Client: My target is an HTH lysR-type domain-containing protein from Bacillota.

Target sequence: MTLNQLTYFQKIAELEHFSRAAEELNISQPSLSRSIDTLEQELGLPLFEKQGRNVALTKYGRIFLEHAGRILEEVRTAERKMQYLTQDGGHVDIAYVSPLANYYIPHTVRSFLNRPENKNVTFSFSQARTSDLIAGLKNDAYDVIFGAYVEDQPSIHFTPILKQQMRIITSLTHPLADRESVPFEVLGEYPLIGYDQNSGLGLYTRKLYRQHHITPSLVIDCPDEYSIAALVAEDFGIALAADVDTIRDARIRRLSITGEEIVHTVYMAHMKNKYLIPAANRFLKFVRCMSQTAL

Starting minibinder: GSKDINSQFDEIDKLMEDLDWDEQDKIFEAFREAREAIGLKDPEKMREKFKENLREKGLDLSNADEIFDALYGIA

Computed backbone of the complex, before any changes:
């Protein structure tokens, strides 16, 4: 069964004339008749019957026409969707670590959509942990991901997009609260609120503790900066945290680290050597270029 | 700047339009490395470092100065 046979069948059903249908289809009547004969033989039922000089649908022709119409409309829908994906519209599947959901991702996508050539682009937004981000990129669930760098990924291109200064944070009443800067080693002198050890920042900060020869008294592990800031504000401990909007809270002090800058880099990533539709390529280029304003 | 950010991005896109993704990425890397080494306070020294970094990456671009000016303007 072919799509041409369905198109020919539908045209004959509309015009009730083989010769008129052949003319509109720009084919010979013998070719049209053979196409229909082949279709009827395959289905095992006649679709047309003579009605004077015209033809008419049989009962089975009317049943088949309903289905043929839905099949041909689904084909047109699929073709329009493929054409849309290759023009000034399109759809981009993005995924990111949850701390980026608050501002960075919405702001970046809005800035991209504000450009006239991008106004019809649509997005899917997903939040996932780093391992699920990588897996989703490799299995085509996501076009672009945002999060931490992951080692040993030769099939993935990582682009730095955002630098987050690390700060030591305290309650307003903490002994350190009145200082502008403190040495890194103070993180070993007080109860410490940490990131979850399986998170990107949890791994990064624990590496820093080891590098500075600190054995921290980790009293609580938190999934994000919201939880860390809330506990620090109530004086459960101090923390090493990324200086993002969630820790710019009147209830806490943000202290610099004496004699060094500690920076956590956030990355955008995409698969090397995979086809990306024009909208996804424009998004990647936009984000890379936009990152220069933030670095 | 005082320029619209979209027009600045359009200028950068046009300057790089004949380069593939990897070549463009090397340019951004060269600029970032120059910023880290020299800083923004000495743009002429930063420009020369940027061009040096491009040569080390195998890029010989006739429009390197225009690209530097555009990237520096948004940094």
């Amino acid at each position: 069964m072919t799509l041409n046979q369905l198109t020919y069948f539908q045209k004959i059903a509309e015009l009730e004339h083989f010769s008129r249908a052949a003319e509109e289809l720009n084919i010979s009547q013998p070719s049209l008749s053979r196409s229909i004969d082949t279709l009827e033989q395959e289905l095992g039922l006649p679709l047309f019957e003579k009605q004077g000089r015209n033809v008419a649908l049989t009962k089975y022709g009317r049943i088949f026409l309903e289905h043929a119409g839905r099949i041909l409309e689904e084909v047109r829908t699929a073709e329009r969707k493929m054409q849309y994906l290759t023009q000034d519209g399109g759809h981009v599947d993005i995924a990111y670590v949850s701390p980026l959901a608050n501002y960075y991702i919405p702001h970046t996508v809005r800035s991209f959509l504000n450009r006239p050539e991008n106004k019809n682009v649509t997005f899917s937004f997903s939040q996932a942990r780093t391992s699920d981000l990588i897996a989703g990129l490799k299995n085509d669930a996501y076009d672009v991901i945002f999060g931490a760098y992951v080692e040993d990924q030769p099939s993935i291109h990582f682009t730095p997009i955002l630098k987050q200064q690390m700060r030591i944070i305290t309650s307003l009443t903490h002994p350190l609260a009145d200082r502008e800067s403190v040495p890194f080693e103070v993180l070993g002198e007080y109860p410490l609120i940490g990131y979850d050890q399986n998170s990107g920042l949890g791994l990064y900060t624990r590496k820093l503790y080891r590098q500075h020869h600190i054995t921290p008294s980790l009293v609580i592990d938190c999934p994000d900066e919201y939880s860390i800031a809330a506990l620090v504000a109530e004086d459960f401990g101090i923390a090493l945290a990324a200086d993002v909007d969630t820790i710019r809270d009147a209830r806490i002090r943000r202290l610099s680290i004496t004699g060094e800058e500690i920076v956590h880099t956030v990355y955008m990533a995409h698969m090397k050597n995979k086809y990306l539709i024009p909208a996804a390529n424009r998004f990647l280029k936009f984000v890379r270029c936009m990152s220069q304003t933030a670095l | 700047g005082s320029k619209d950010i979209n027009s600045q991005f359009d200028e950068i896109d046009k300057l790089m339009e004949d380069l593939d993704w990897d070549e463009q990425d090397k340019i951004f890397e060269a600029f970032r490395e120059a910023r880290e080494a020299i800083g923004l306070k000495d743009p002429e020294k930063m420009r020369e470092k940027f061009k040096e970094n491009l040569r080390e990456k195998g890029l010989d671009l006739s429009n390197a100065d225009e690209i530097f000016d555009a990237l520096y303007g948004i940094a």

Consultant: Every structure and binding outcome here comes from computed models of the complex, not from measurement.

Client: True or false: the binder mutation Gln24Glu strengthens binding to the target.

Consultant: True, predicted binding improves. Gln24, on the binder's second helix, hydrogen-bonds to target Arg288. Glutamate has a similar size but a negative charge, and forms salt bridges with the target's Lys285 and Arg288. That charge match probably explains the gain, and Glu24 carries forward.

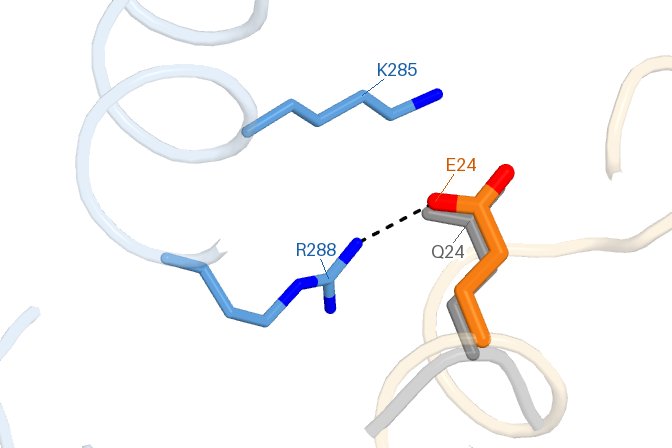
Gln24Glu beside target Lys285 and Arg288, with the old side chain gray, the new one orange and target residues blue. Only one of the repeated predictions is pictured each time, with dashes for its possible hydrogen bonds; a bond that most other predictions lack is treated as absent in the text.

Client: Would adding Phe28Asn hurt the binder's grip on the target?

Consultant: Yes, it is predicted to weaken binding greatly. Phe28, on the second helix, rests against the target's Arg288, Cys289 and Gln292. Small, polar asparagine probably cannot replace that broad surface, though this variant cannot be placed reliably enough to describe its contacts. Phe28 stays.

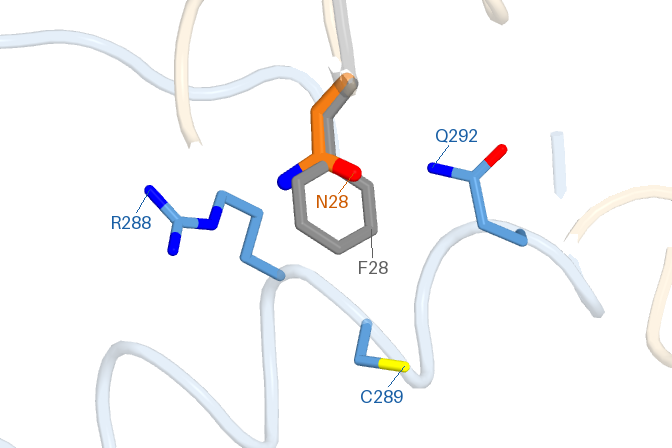
Phe28Asn laid onto the earlier design's pose, with target Arg288, Cys289 and Gln292.

Client: So if I introduce Asp13Gln, does binding go down?

Consultant: No, it is expected to go up. This first-helix position trades a salt bridge with target Arg115 for a hydrogen bond. Elsewhere, binder Ile5 meets target Met290, binder Phe9 meets target Arg115, and binder Arg35 hydrogen-bonds to the target's Leu295 backbone. Binder Asp10 also stops crowding the like-charged target Glu117. Removing aspartate may let the helix settle better. Gln13 joins Glu24 in the best design so far.

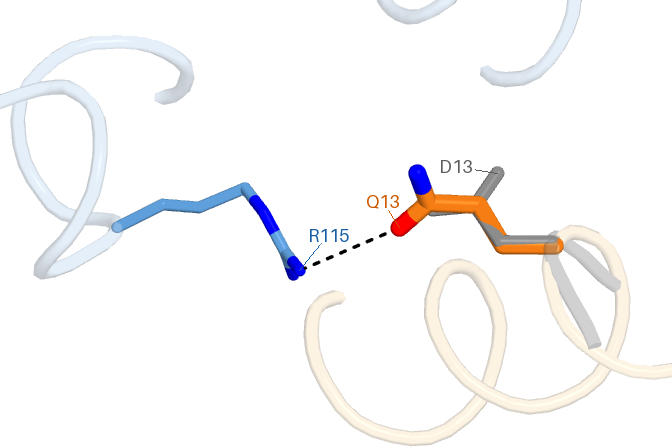
Asp13Gln beside target Arg115.

Client: Would Phe9Thr hurt how this binder sticks to the target?

Consultant: Yes, it's predicted to hurt. From the first helix, Phe9 covers the target's Arg115, Phe286, Cys289 and Met290. Threonine reaches only Cys289, probably leaving this largely hydrophobic patch poorly filled. Phe9 stays.

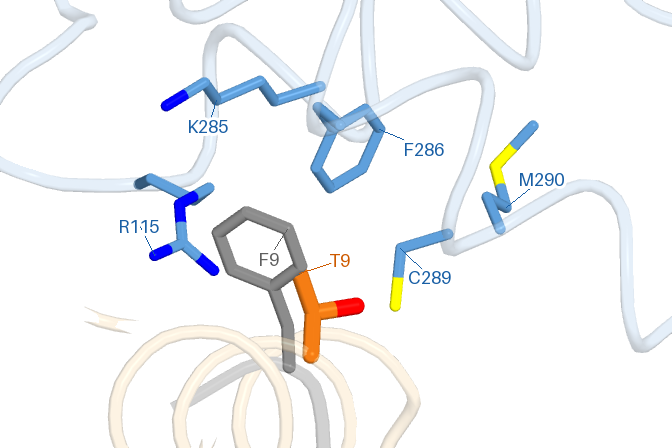
Phe9Thr with target Arg115, Lys285, Phe286, Cys289 and Met290.

Client: True or false: Asp10Tyr strengthens binding.

Consultant: False; predicted binding gets much weaker. Asp10, on the first helix, forms a salt bridge with target Arg115, whereas tyrosine merely lies against it. The binder's Phe9 and Gln13 lose their contacts with that arginine too. New contacts near the target's C-terminus apparently cannot make up for the missing charge pair, so Asp10 remains.

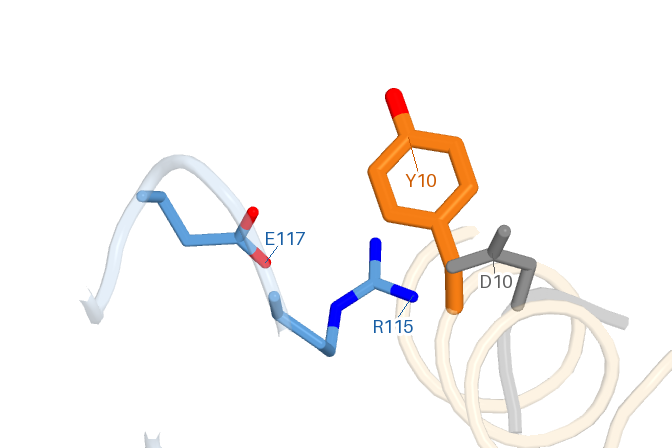
Asp10Tyr with target Arg115 and Glu117.

Client: Would the Trp21Glu variant hurt the binder's grip?

Consultant: Yes, modelled binding weakens sharply. Trp21, on the second helix, nestles against the target's His270, Leu284, Lys285 and Arg288. Glutamate touches target His157, hydrogen-bonds to His270 and forms a salt bridge with Arg288, but leaves Leu284 and Lys285. Those polar gains seem a poor trade for the large ring's packing. Trp21 stays.

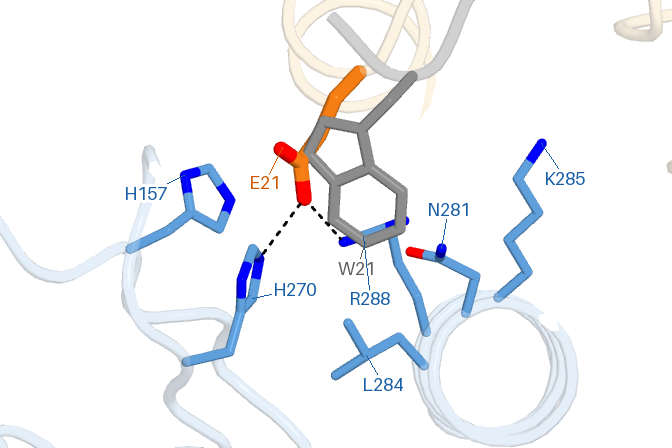
Trp21Glu among target His157, His270, Asn281, Leu284, Lys285 and Arg288.

Client: So if I introduce Asp25Tyr, does binding go down?

Consultant: Yes, it drops steeply in the prediction. Asp25, on the second helix, hydrogen-bonds to target His157 and forms a salt bridge with target Arg288. Tyrosine leans on His157 and hydrogen-bonds to the target's Phe158 backbone, but gives up the salt bridge. A compact acid appears to suit this spot better, and Asp25 is kept.

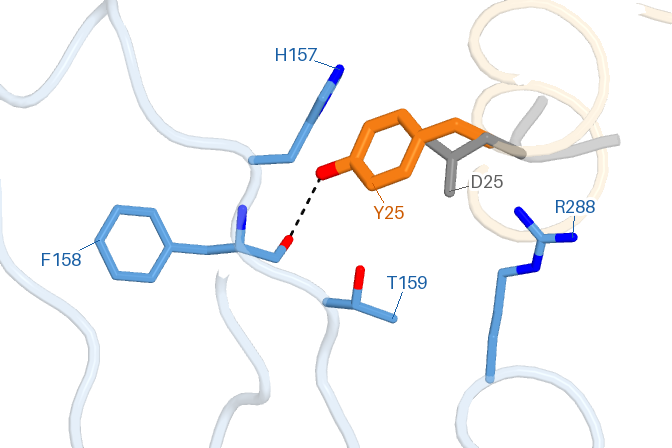
Asp25Tyr with target His157, Phe158, Thr159 and Arg288.

Client: Would Gln13Met hurt how the binder sticks?

Consultant: No, likely no real effect on predicted binding. Methionine loses glutamine's hydrogen bond to target Arg115 and finds no lasting contact of its own, which suggests that bond contributes little. The best design so far keeps Gln13.

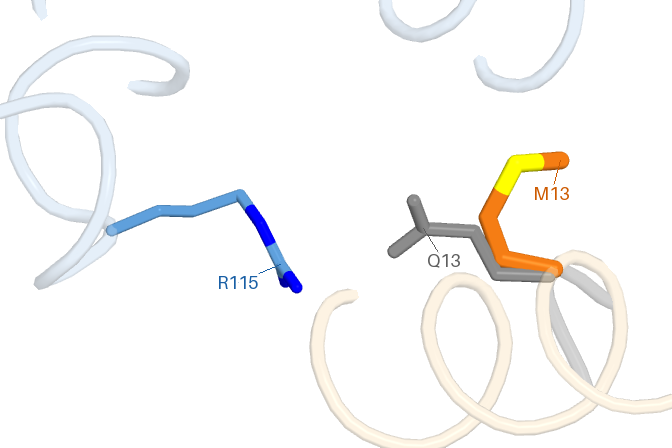
Gln13Met beside target Arg115.

Client: True or false: Trp21Gln strengthens binding.

Consultant: False; computed binding is far weaker. In place of tryptophan's broad packing, glutamine only grazes the target's Asn281 and Leu284. Binder Glu24 also loses its salt bridge to target Arg288, and binder Asp25 its hydrogen bond to target His157. Charged and neutral polar replacements both fare badly, pointing to a need for the ring's bulk. Trp21 remains.

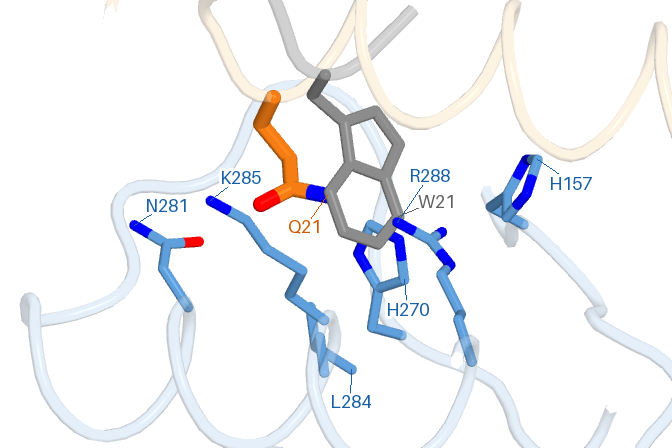
Trp21Gln among target His157, His270, Asn281, Leu284, Lys285 and Arg288.

Client: Would the Gln13Leu variant loosen the binder's grip?

Consultant: No, binding is expected to hold steady. Leucine just brushes target Arg115, with no hydrogen bond. Since glutamine, methionine and leucine perform alike, the earlier gain here probably comes from removing aspartate. Gln13 stays.

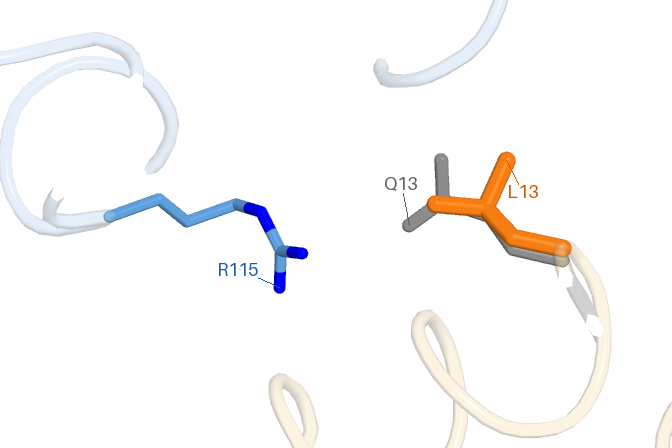
Gln13Leu beside target Arg115.

Client: So if I introduce Phe9Leu, does binding go down?

Consultant: No, predicted binding holds steady. Leucine covers the same target residues as phenylalanine: Arg115, Phe286, Cys289 and Met290. Taken with the threonine variant, this suggests that the position needs hydrophobic reach but not necessarily an aromatic ring. With no clear gain, Phe9 is retained.

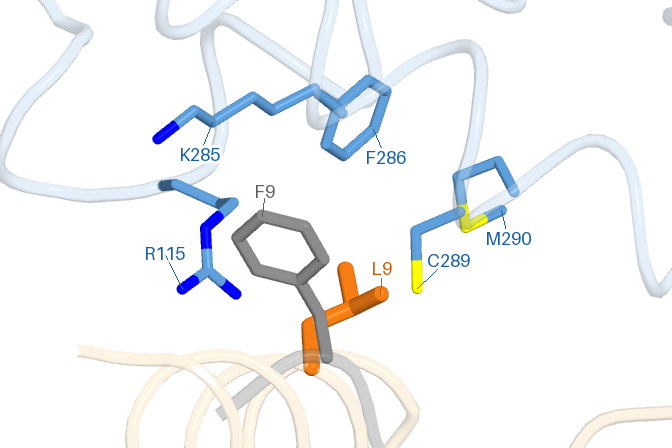
Phe9Leu with target Arg115, Lys285, Phe286, Cys289 and Met290.

Client: Would Arg32Gln hurt how this binder sticks?

Consultant: No, the prediction shows no real effect. Arg32, on the second helix, lies against the target's Pro160 and Leu295, and glutamine keeps only the Leu295 contact. The arginine has no salt bridge with the target to lose, which may explain the tolerance. Arg32 stays.

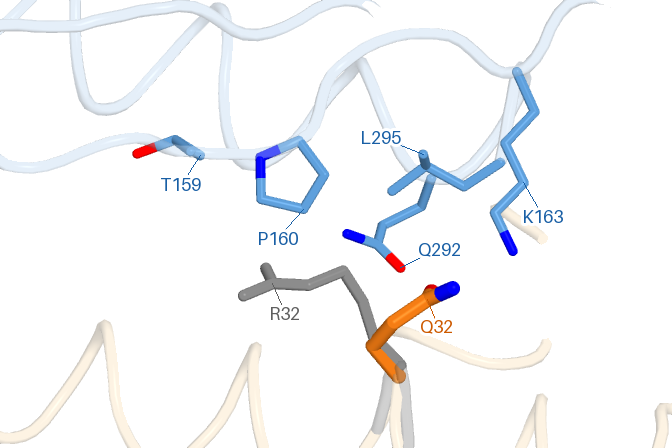
Arg32Gln with target Thr159, Pro160, Lys163, Gln292 and Leu295.

Client: True or false: Glu36Asp strengthens binding.

Consultant: False; binding is predicted to get much weaker. Glu36, farther along the second helix, forms a salt bridge with target Lys163. Aspartate carries the same charge but is one carbon shorter, and makes no stable contact with the target. The charge apparently helps only if it can reach its partner, so Glu36 is kept.

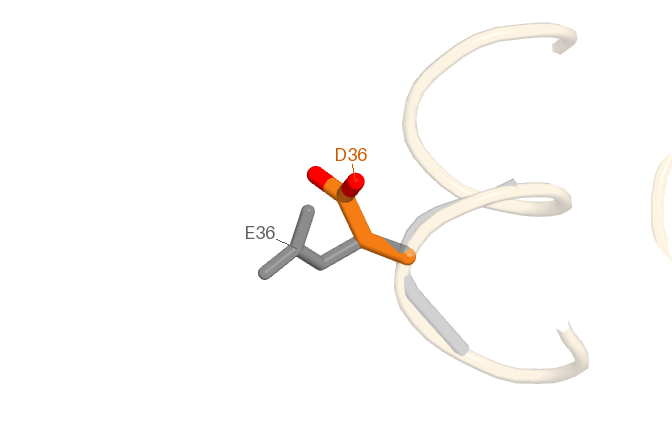
Glu36Asp with the old binder laid onto the new pose and no target residue close enough to draw.

Client: Would the Leu71Tyr variant hurt the binder's grip?

Consultant: Yes, it is expected to weaken binding. Leu71, on the fourth helix, skims target Gln292, while tyrosine presses against it. Binder Phe28 gains contact with the target's Thr159 and Pro160, but both it and binder Ile12 lose target Cys289. The bulkier ring may nudge the binder out of a better fit. Leu71 stays.

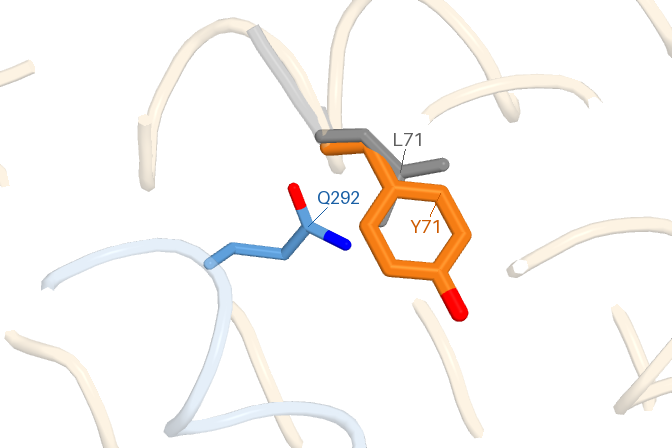
Leu71Tyr beside target Gln292.

Client: So if I introduce Leu71Met, does binding go down?

Consultant: No, modelled binding stays about level. Like leucine, methionine makes only glancing contact with target Gln292, and its flexible chain is probably easier to accommodate than tyrosine's ring. The binder's Asn6 and Gln13 lose hydrogen bonds to target Arg115 at no apparent cost. Leu71 remains.

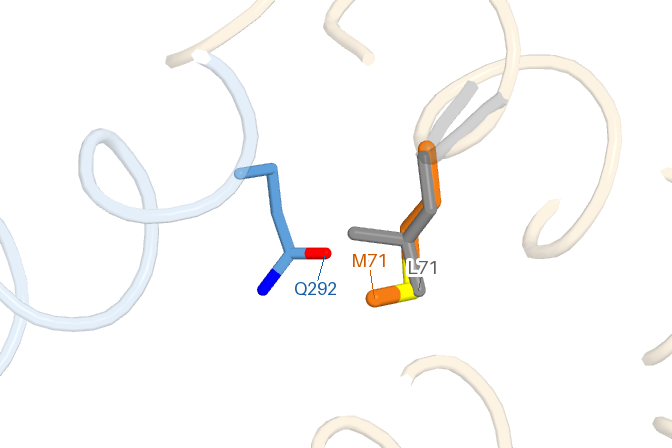
Leu71Met beside target Gln292.

Client: Which design comes out best overall?

Consultant: The one carrying Gln24Glu and Asp13Gln. Its predicted binding is far better than the starting design's, and its interface is modelled with confidence.

Final sequence: GSKDINSQFDEIQKLMEDLDWDEEDKIFEAFREAREAIGLKDPEKMREKFKENLREKGLDLSNADEIFDALYGIA

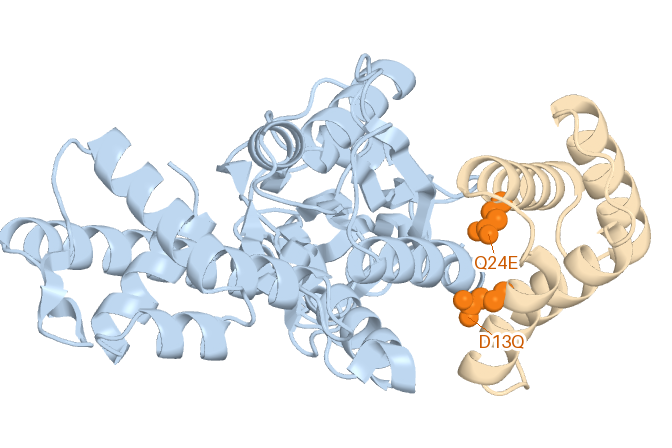
The whole final complex, with the target pale blue, the binder pale orange and the Asp13Gln and Gln24Glu side chains as orange spheres.

Client: What does this target want from a binder?

Consultant: The predictions favor large hydrophobic side chains against the target's C-terminal helix. On the binder, that means tryptophan at 21, phenylalanine at 28, and phenylalanine or leucine at 9. Around them, they favor acids that reach the target's positive charges: binder Asp10 to target Arg115, binder Glu24 to target Lys285 and Arg288, binder Asp25 to target Arg288, and binder Glu36 to target Lys163.

Not every salt bridge pays, though: binder position 13 does better uncharged, with glutamine, methionine or leucine. Binder position 32 accepts arginine or glutamine, and 71 leucine or methionine. The predictions argue against putting smaller polar residues at the hydrophobic anchors, replacing the binder's Asp10 or Asp25 with tyrosine, shortening its Glu36, or placing a bulky ring at 71.